# Fitting a minibinder to an AbiEii/AbiGii nucleotidyl transferase

The target is a bacterial nucleotidyl transferase of the AbiEii/AbiGii toxin family, possibly one domain of a larger protein. Its site combines an exposed loop, several strands and the edges of nearby helices. The binder has 85 residues.

Target sequence: MKNTLKVINELREKGLIKDYAIGGGIGTLRWVEPFFTRDLDIFIILAQESKDKKLINLSPIYDYLKSKGYNEWIGQWLIIEGIPVEFIPAFGLAKESVENAIETNFEGVKTKVMTPEYLISLLLKASRDKDKIKIKMLLEQTRIDMEKLKALLTKYNLNDAFKGFINKT

Starting binder: MSELLDKQIEELSKMSEEEIRKFLIENKPGNVTKKSEEAIDYIVSLIKADVEKAKKILSEIVKKEKLDPDTVNIGGYILYSLYPQ

Computed backbone of the complex, before any changes:
């Protein structure tokens, strides 16, 4: 994963993305006891966002990576240094999650990981059954800033989803 | 939200069929397959025929697949979901 993160950091250094953070399963692993996950979810803020240009365009990223020899796909995952990677354009809550991600170090490589409050909020918004265990692990195994989480749930209209999750688990 | 998706569809509707097809192919993660080409052709024809119907149909796919509309692009996840076979 060290070399994969170096490639992703190159995207930011070359201005192909403005910023990024690790979310999903690998982002959750930063905070909780280990569980098996394989794919790397990279949430990106695109280099140019303007009110006049509304198309999401990932082709400059894919073209650069192809030029570096990264052109093997398994489904929607691009294999980068042996790791299946998904690039996820981030707007709204996801964009806020990237902007508030923390810097961390993985084997000498600097990266950014989403915080537990944002991970919980994003998992609730997707409302997938397979993600319920991750929400439970984050709630049980991390010190959640409950004031921050409450504010996010209210801002993004997730209070009912959170209540429903708590009542069923 | 559907607002982001609607804006993407509106922008695509201003392009020629050939330009839309090229954009979707270039912006699509994964390999181009016969199924993905069929999905691209469907979306192109839908956008050029009836923009408001295109918005409705694509928005319903986002809801059905339980996707975050603020992280969805047309060239990727929606195409894969429309023709999952």
């Amino acid at each position: 994963m060290k070399n994969t993160l170096k490639v992703i950091n190159e995207l930011r250094e070359k201005g192909l993305i403005k910023d990024y953070a690790i979310g999903g399963g690998i982002g959750t692993l930063r905070w909780v006891e280990p569980f098996f996950t394989r794919d790397l979810d990279i949430f990106i803020i695109l280099a140019q966002e303007s009110k006049d240009k509304k198309l999401i365009n990932l082709s400059p990223i894919y073209d650069y990576l192809k030029s570096k020899g990264y052109n093997e796909w398994i489904g929607q995952w691009l294999i980068i240094e042996g790791i299946p990677v998904e690039f996820i354009p981030a707007f709204g809550l996801a964009k806020e999650s990237v902007e508030n991600a923390i810097e961390t170090n993985f084997e000498g490589v600097k990266t950014k990981v989403m915080t537990p409050e944002y991970l919980i909020s994003l998992l609730l918004k997707a409302s997938r059954d397979k993600d319920k265990i991750k929400i439970k692990m984050l709630l049980e195994q991390t010190r959640i800033d409950m004031e921050k989480l409450k504010a996010l749930l209210t801002k993004y209209n997730l209070n009912d989803a959170f209540k429903g999750f708590i009542n069923k688990t | 939200m559907s607002e982001l998706l609607d804006k993407q569809i509106e922008e695509l509707s201003k392009m020629s069929e050939e330009e839309i097809r090229k954009f979707l192919i270039e912006n699509k993660p994964g390999n181009v397959t016969k199924k993905s080409e069929e999905a691209i052709d469907y979306i192109v024809s839908l956008i050029k025929a009836d923009v408001e119907k295109a918005k409705k149909i694509l928005s319903e796919i986002v809801k059905k697949e339980k996707l975050d509309p603020d992280t969805v692009n047309i060239g990727g996840y929606i195409l894969y979901s429309l023709y999952p076979q």

Every structure and every effect on binding here is computed, with none measured at the bench. Each variant makes its substitutions in the running best, which at first is the starting binder, and is compared with it.

## The first helix and the binder's loops

Problem: Binder Glu11, in the first helix, rests against target Leu55, which binder Met15 only grazes. What does changing glutamate 11 to aspartate and methionine 15 to glutamine do to predicted affinity?

Solution: It falls sharply, and the model cannot place the binder reliably. Aspartate is shorter and glutamine more polar, so the pair may leave the leucine poorly covered.

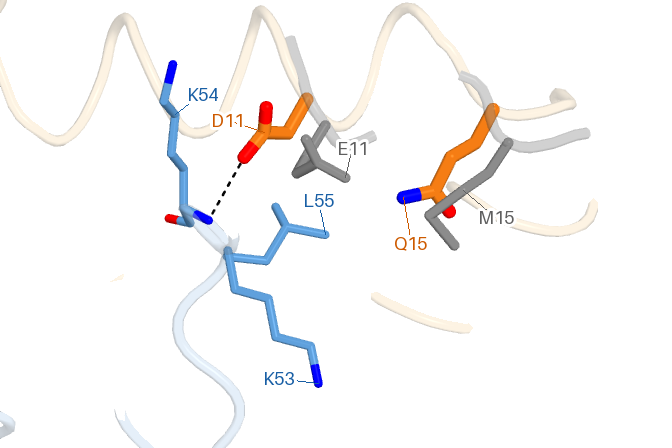
Glutamate 11 to aspartate and methionine 15 to glutamine near target Lys53, Lys54 and Leu55, with old side chains gray, new ones orange and target residues blue. In every panel, a dashed line is a polar contact in that particular model; the text follows the consensus of the predictions, so the two can differ.

Problem: Binder Leu4 lies against target Ile56 and Phe91, and binder Leu12 against target Leu55. Were the binder to carry leucine 4 to aspartate and leucine 12 to methionine, how would it fare?

Solution: Likely worse than the running best, with no dependable binding mode. A charge between two hydrophobic side chains is a plausible cost, though the methionine may contribute.

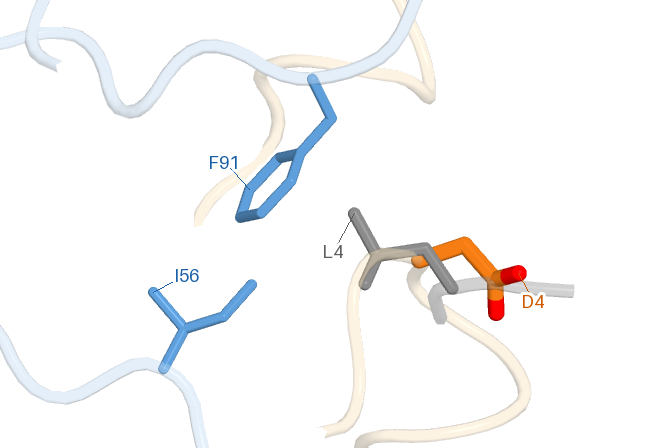
Leucine 4 to aspartate, beside target Ile56 and Phe91.

Problem: Binder Gln8 contacts target Leu55 and Ile56. Binder Asp70, in a loop, sits against target Phe91, shares a backbone hydrogen bond with it and forms a salt bridge with target Lys125. Does a variant with glutamine 8 to tyrosine and aspartate 70 to tyrosine retain less predicted affinity?

Solution: Yes, it retains less, and its placement is uncertain. Tyrosine cannot replace the salt bridge, and either ring could crowd its neighbors.

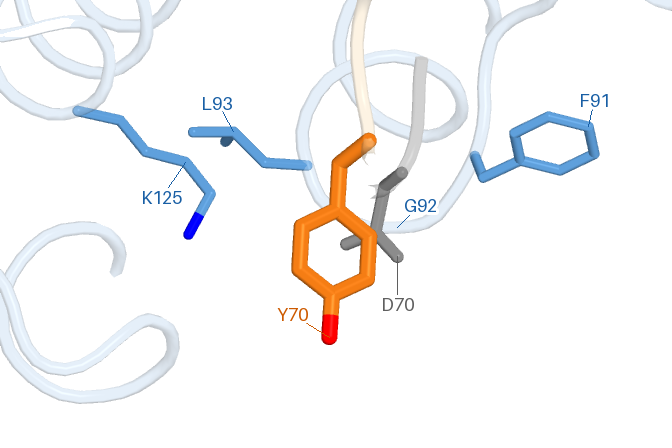
Aspartate 70 to tyrosine, near target Phe91 and Lys125.

Problem: Binder loop residue Asn27 hydrogen-bonds to the target backbone at Ile56 and Leu58 and leans on target Asn57. Binder Gly30 just brushes target Trp73 and Gly75. How do asparagine 27 to lysine and glycine 30 to asparagine affect modelled affinity?

Solution: They reduce it greatly, leaving no convincing complex. Lysine probably cannot reproduce the short amide's hydrogen bonds, and losing glycine may strain the loop.

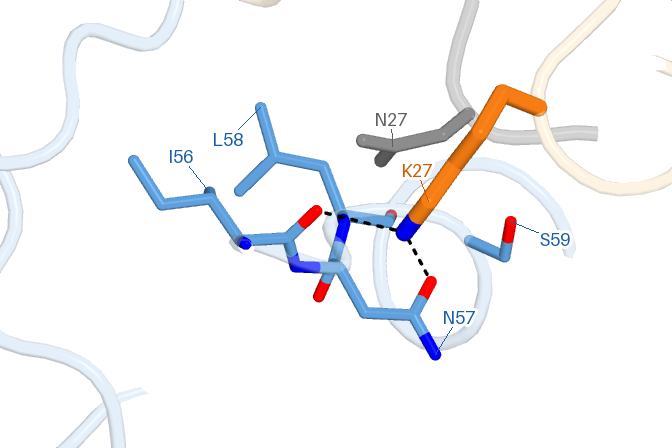
Asparagine 27 to lysine, beside target Ile56 through Ser59.

## The target's strands and the flanking loops

Problem: Binder Tyr77, in the fifth helix, hardly reaches target Gln76 and Glu86. With tyrosine 77 to arginine, how would the binder fare?

Solution: It is predicted to bind better, and becomes the running best. Arg77 forms a salt bridge with target Glu86, and binder Gln85 now touches target Gly75. Pairing with the strand's acid apparently outweighs the nearby positive charge of target Arg128.

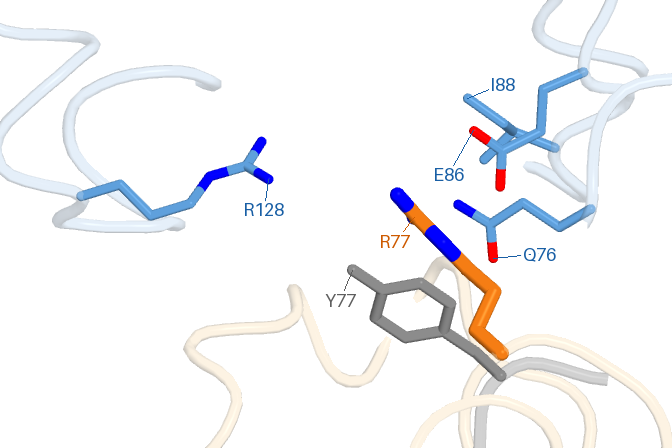
Tyrosine 77 to arginine, among target Gln76, Glu86, Ile88 and Arg128.

Problem: Binder Leu4 contacts target Ile56 and Phe91, while binder loop residue Lys66 lies along target Arg128. Do leucine 4 to phenylalanine and lysine 66 to glutamine leave less predicted affinity?

Solution: Yes, much less, and the model finds no trustworthy pose. The ring may be too bulky for the leucine's space, but the two effects cannot be separated.

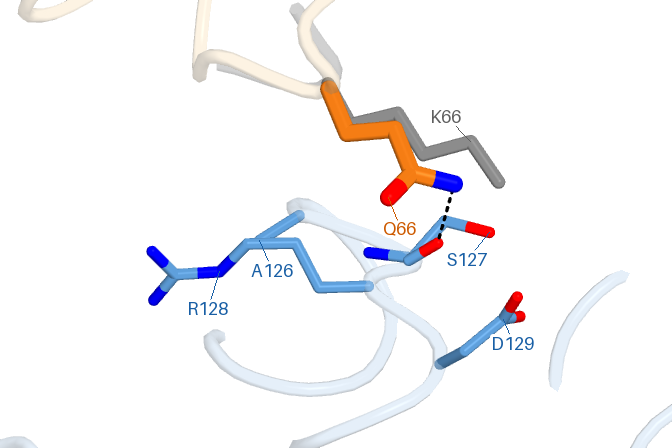
Lysine 66 to glutamine, near target Ser127 and Arg128.

Problem: Binder Lys66 contacts target Arg128, and binder Pro69 skims target Lys125. What do lysine 66 to glutamine and proline 69 to alanine do to computed affinity?

Solution: They lower it. Gln66 stays against target Arg128 and adds a hydrogen bond to the backbone of target Ser127, but Ala69 makes no lasting contact and binder Gln85 leaves target Gly75. Proline may stiffen the loop that carries binder Asp68 and Asp70. A new hydrogen bond does not guarantee a gain.

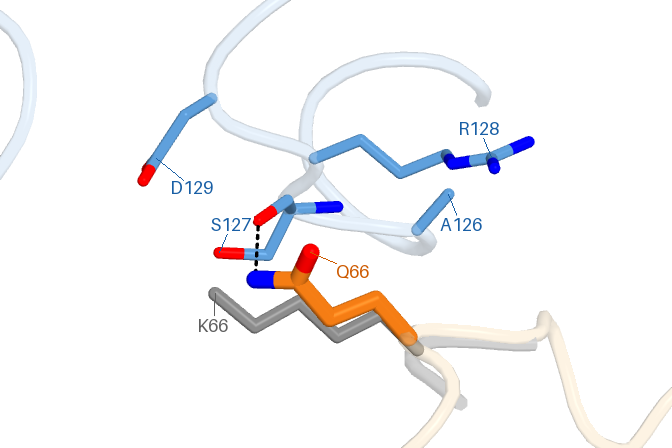
Lysine 66 to glutamine, beside target Ala126 through Asp129.

Problem: In the running best, binder Asn27 hydrogen-bonds to target Asn57 and the backbone of Leu58 and Ser59. Binder Tyr80 covers target Gly75 and Gln76. How would asparagine 27 to tyrosine with tyrosine 80 to phenylalanine fare?

Solution: Likely far worse, with no well-defined docking. Position 80 loses only a hydroxyl, so suspicion falls more on the large ring replacing a compact amide.

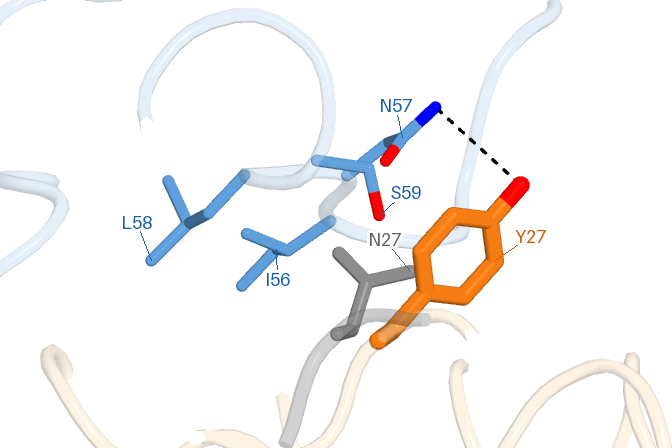
Asparagine 27 to tyrosine, near target Ile56 through Ser59.

Problem: Binder Leu4 spans target Ile56 and Phe91, and binder Lys66 meets target Arg128. Does a variant with leucine 4 to valine and lysine 66 to glutamine retain less predicted affinity?

Solution: Yes, far less. Val4 reaches target Phe91 but not Ile56, while Gln66 again contacts target Arg128 and the Ser127 backbone. The drop exceeds that with Gln66 and Ala69, suggesting that valine is too short, although Gln66 may share the blame.

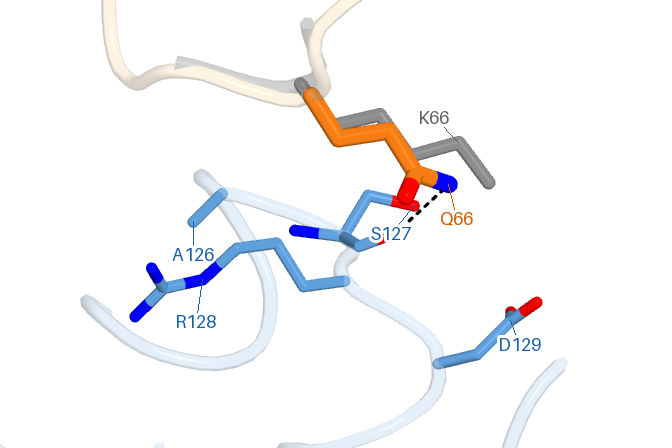
Lysine 66 to glutamine, with target Ser127 and Arg128 alongside.

Problem: Binder Phe23, in the second helix, rests on target Leu55 and Asn57, and binder Arg77 pairs with target Glu86. What do phenylalanine 23 to leucine and arginine 77 to lysine do to expected affinity?

Solution: They reduce it. Leu23 keeps both partners and Lys77 keeps the salt bridge. However, binder Asn27 trades its hydrogen bonds with target Asn57 and Ser59 for one to the Ile56 backbone, and binder Gln85 loses target Gly75. Even conservative substitutions may shift how neighbors sit.

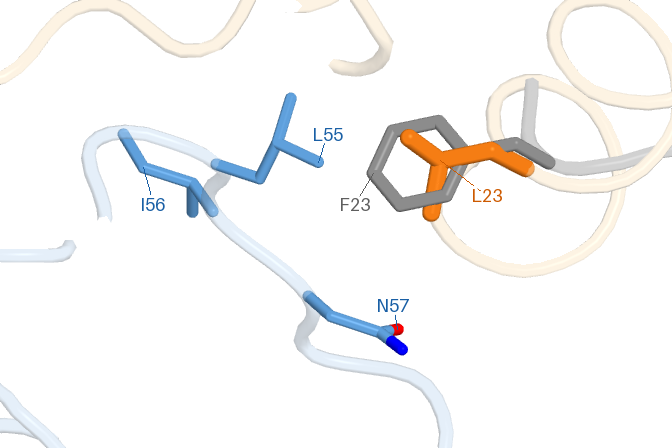
Phenylalanine 23 to leucine, beside target Leu55, Ile56 and Asn57.

## Around target Trp73, Ile88 and Arg128

Problem: Binder Pro29 lies against target Trp73 and Gln76, and binder Tyr80 against target Gly75 and Gln76. Were the binder to carry proline 29 to alanine and tyrosine 80 to glutamine, how would it fare?

Solution: Likely better, and this variant becomes the running best. Ala29 keeps both contacts, while Gln80 keeps only target Gln76. Binder Asn31 gains target Trp73 as binder Gln85 loses target Gly75. Smaller side chains may let the surfaces settle together, but the contacts give no clear explanation.

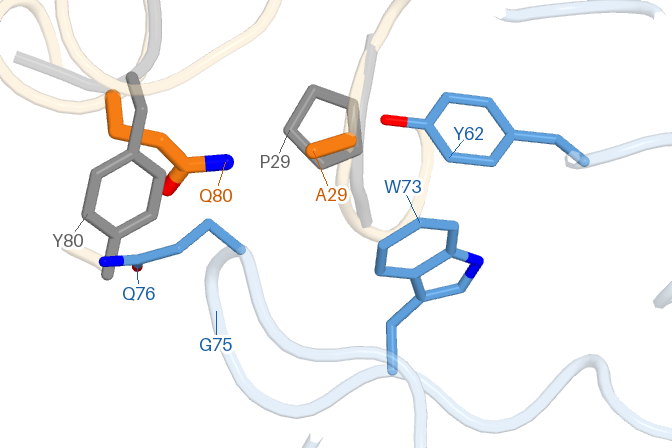
Proline 29 to alanine and tyrosine 80 to glutamine, near target Trp73, Gly75 and Gln76.

Problem: Binder Gln8 now touches target Ile56, and binder loop residue Thr71 sits on target Ile88. Do glutamine 8 to phenylalanine and threonine 71 to tryptophan leave less modelled affinity?

Solution: Yes, much less, and no reliable complex emerges. Both partners are hydrophobic, but there may be no room for large rings at one or both positions.

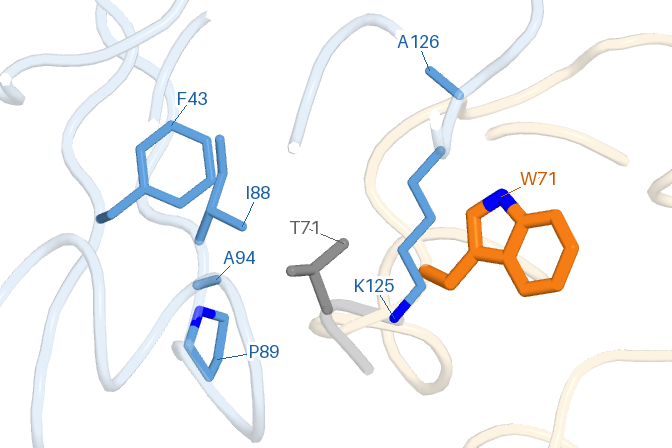
Threonine 71 to tryptophan, among target Phe43, Ile88, Pro89 and Lys125.

Problem: Binder Glu65, in the fourth helix, makes only glancing contact with target Arg128. What does glutamate 65 to tyrosine do to predicted affinity?

Solution: It cuts it steeply. Tyr65 finds no consistent partner, and binder Asn31 loses target Trp73. These small changes do not account for so large a drop. The acid may help through longer-range attraction or by supporting the binder's fold.

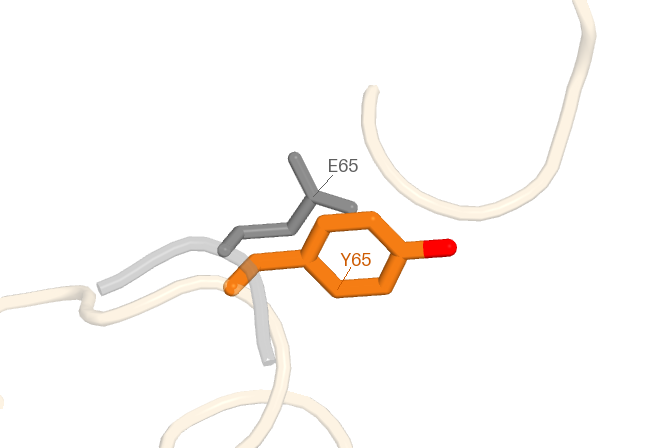
Glutamate 65 to tyrosine, with no target residue near enough to draw.

## The target's Ile56 to Ser59 stretch and its surroundings

Problem: Binder Asn27 hydrogen-bonds to target Asn57 and the Leu58 backbone, while binder Asp70 engages target Phe91 and Lys125. How would asparagine 27 to lysine with aspartate 70 to serine fare?

Solution: Likely far worse, with the binding mode unresolved. The pair removes both an amide and a salt-bridging acid, and either loss could matter.

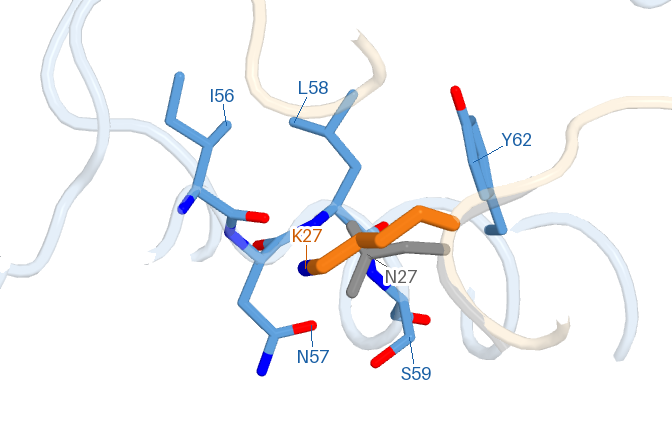
Asparagine 27 to lysine, overlaid on the running best's pose near target Ile56 through Ser59.

Problem: Binder Glu26, in the second helix, grazes target Ser59 and Tyr62, and binder loop residue Asn73 touches target Ile56. Does a variant with glutamate 26 to lysine and asparagine 73 to phenylalanine retain less predicted affinity?

Solution: No, it holds more and becomes the running best. Lys26 settles against target Ser59, and Phe73 contacts target Ile56, Leu58 and Pro89. Binder Gln80 regains target Gly75 and hydrogen-bonds to its backbone, while binder Arg77 meets target Gln76 and no longer sits close to Arg128. Filling a hydrophobic patch with a ring is an appealing explanation, though Lys26 may also help.

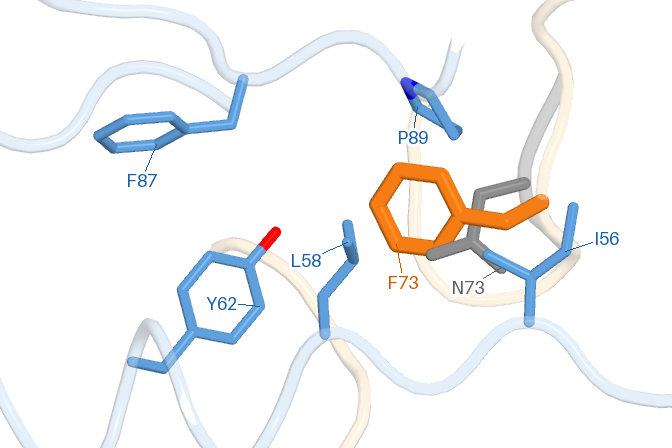
Asparagine 73 to phenylalanine, among target Ile56, Leu58, Tyr62, Phe87 and Pro89.

Problem: Binder Lys7 lies alongside target Lys54, and binder Asn27 now hydrogen-bonds to the target backbone at Ile56, Leu58 and Ser59. What do lysine 7 to alanine and asparagine 27 to aspartate do to computed affinity?

Solution: They reduce it greatly, and the pose becomes uncertain. Aspartate matches asparagine's size but cannot donate side-chain hydrogen bonds to backbone carbonyls, which may be decisive. Alanine also gives up lysine's reach.

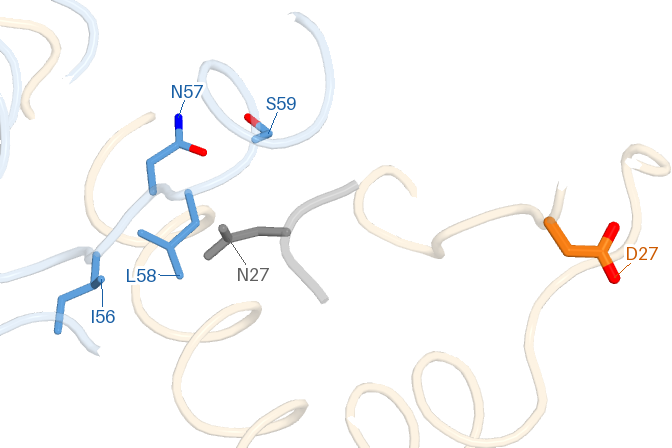
Asparagine 27 to aspartate, overlaid on the running best's pose near target Ile56 through Ser59.

## What the target wants

The overall best design carries Lys26, Ala29, Phe73, Arg77 and Gln80. It is predicted to bind far better than the starting binder, with a confidently modelled interface.

Final binder: MSELLDKQIEELSKMSEEEIRKFLIKNKAGNVTKKSEEAIDYIVSLIKADVEKAKKILSEIVKKEKLDPDTVFIGGRILQSLYPQ

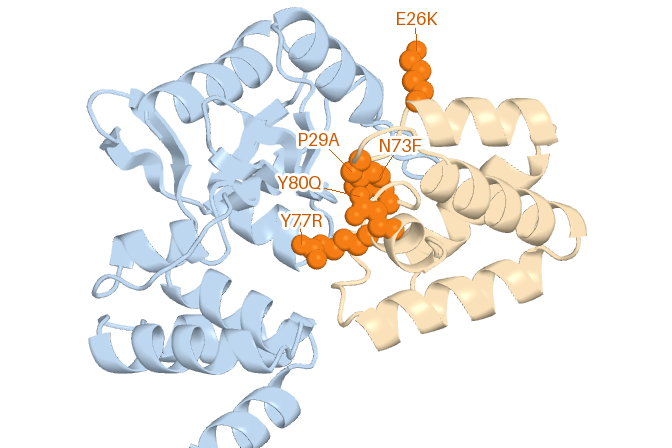
The final complex, with the target pale blue, the binder pale orange and side chains that differ from the start as orange spheres.

The predictions favor fitted hydrophobic cover for target Leu55, Ile56, Leu58, Pro89 and Phe91, supplied by binder Leu4, Leu12, Phe23 and Phe73. They favor a compact amide at binder position 27, facing the target backbone. Every variant replacing that asparagine fares far worse, although each carries a second substitution.

They also favor complementary charges: binder Arg77 with target Glu86, binder Asp68 and Asp70 with target Lys125, and binder Glu11 with target Lys54. Against target Trp73, Gly75 and Gln76, small Ala29 and polar Gln80 do well together.

The models argue against charge or a change of size at binder position 4, large rings at 8 and 71, and losing the acid at 70, though all of these rest on paired substitutions. The cleanest lessons come from single substitutions, which favor arginine over tyrosine at 77 and glutamate over tyrosine at 65.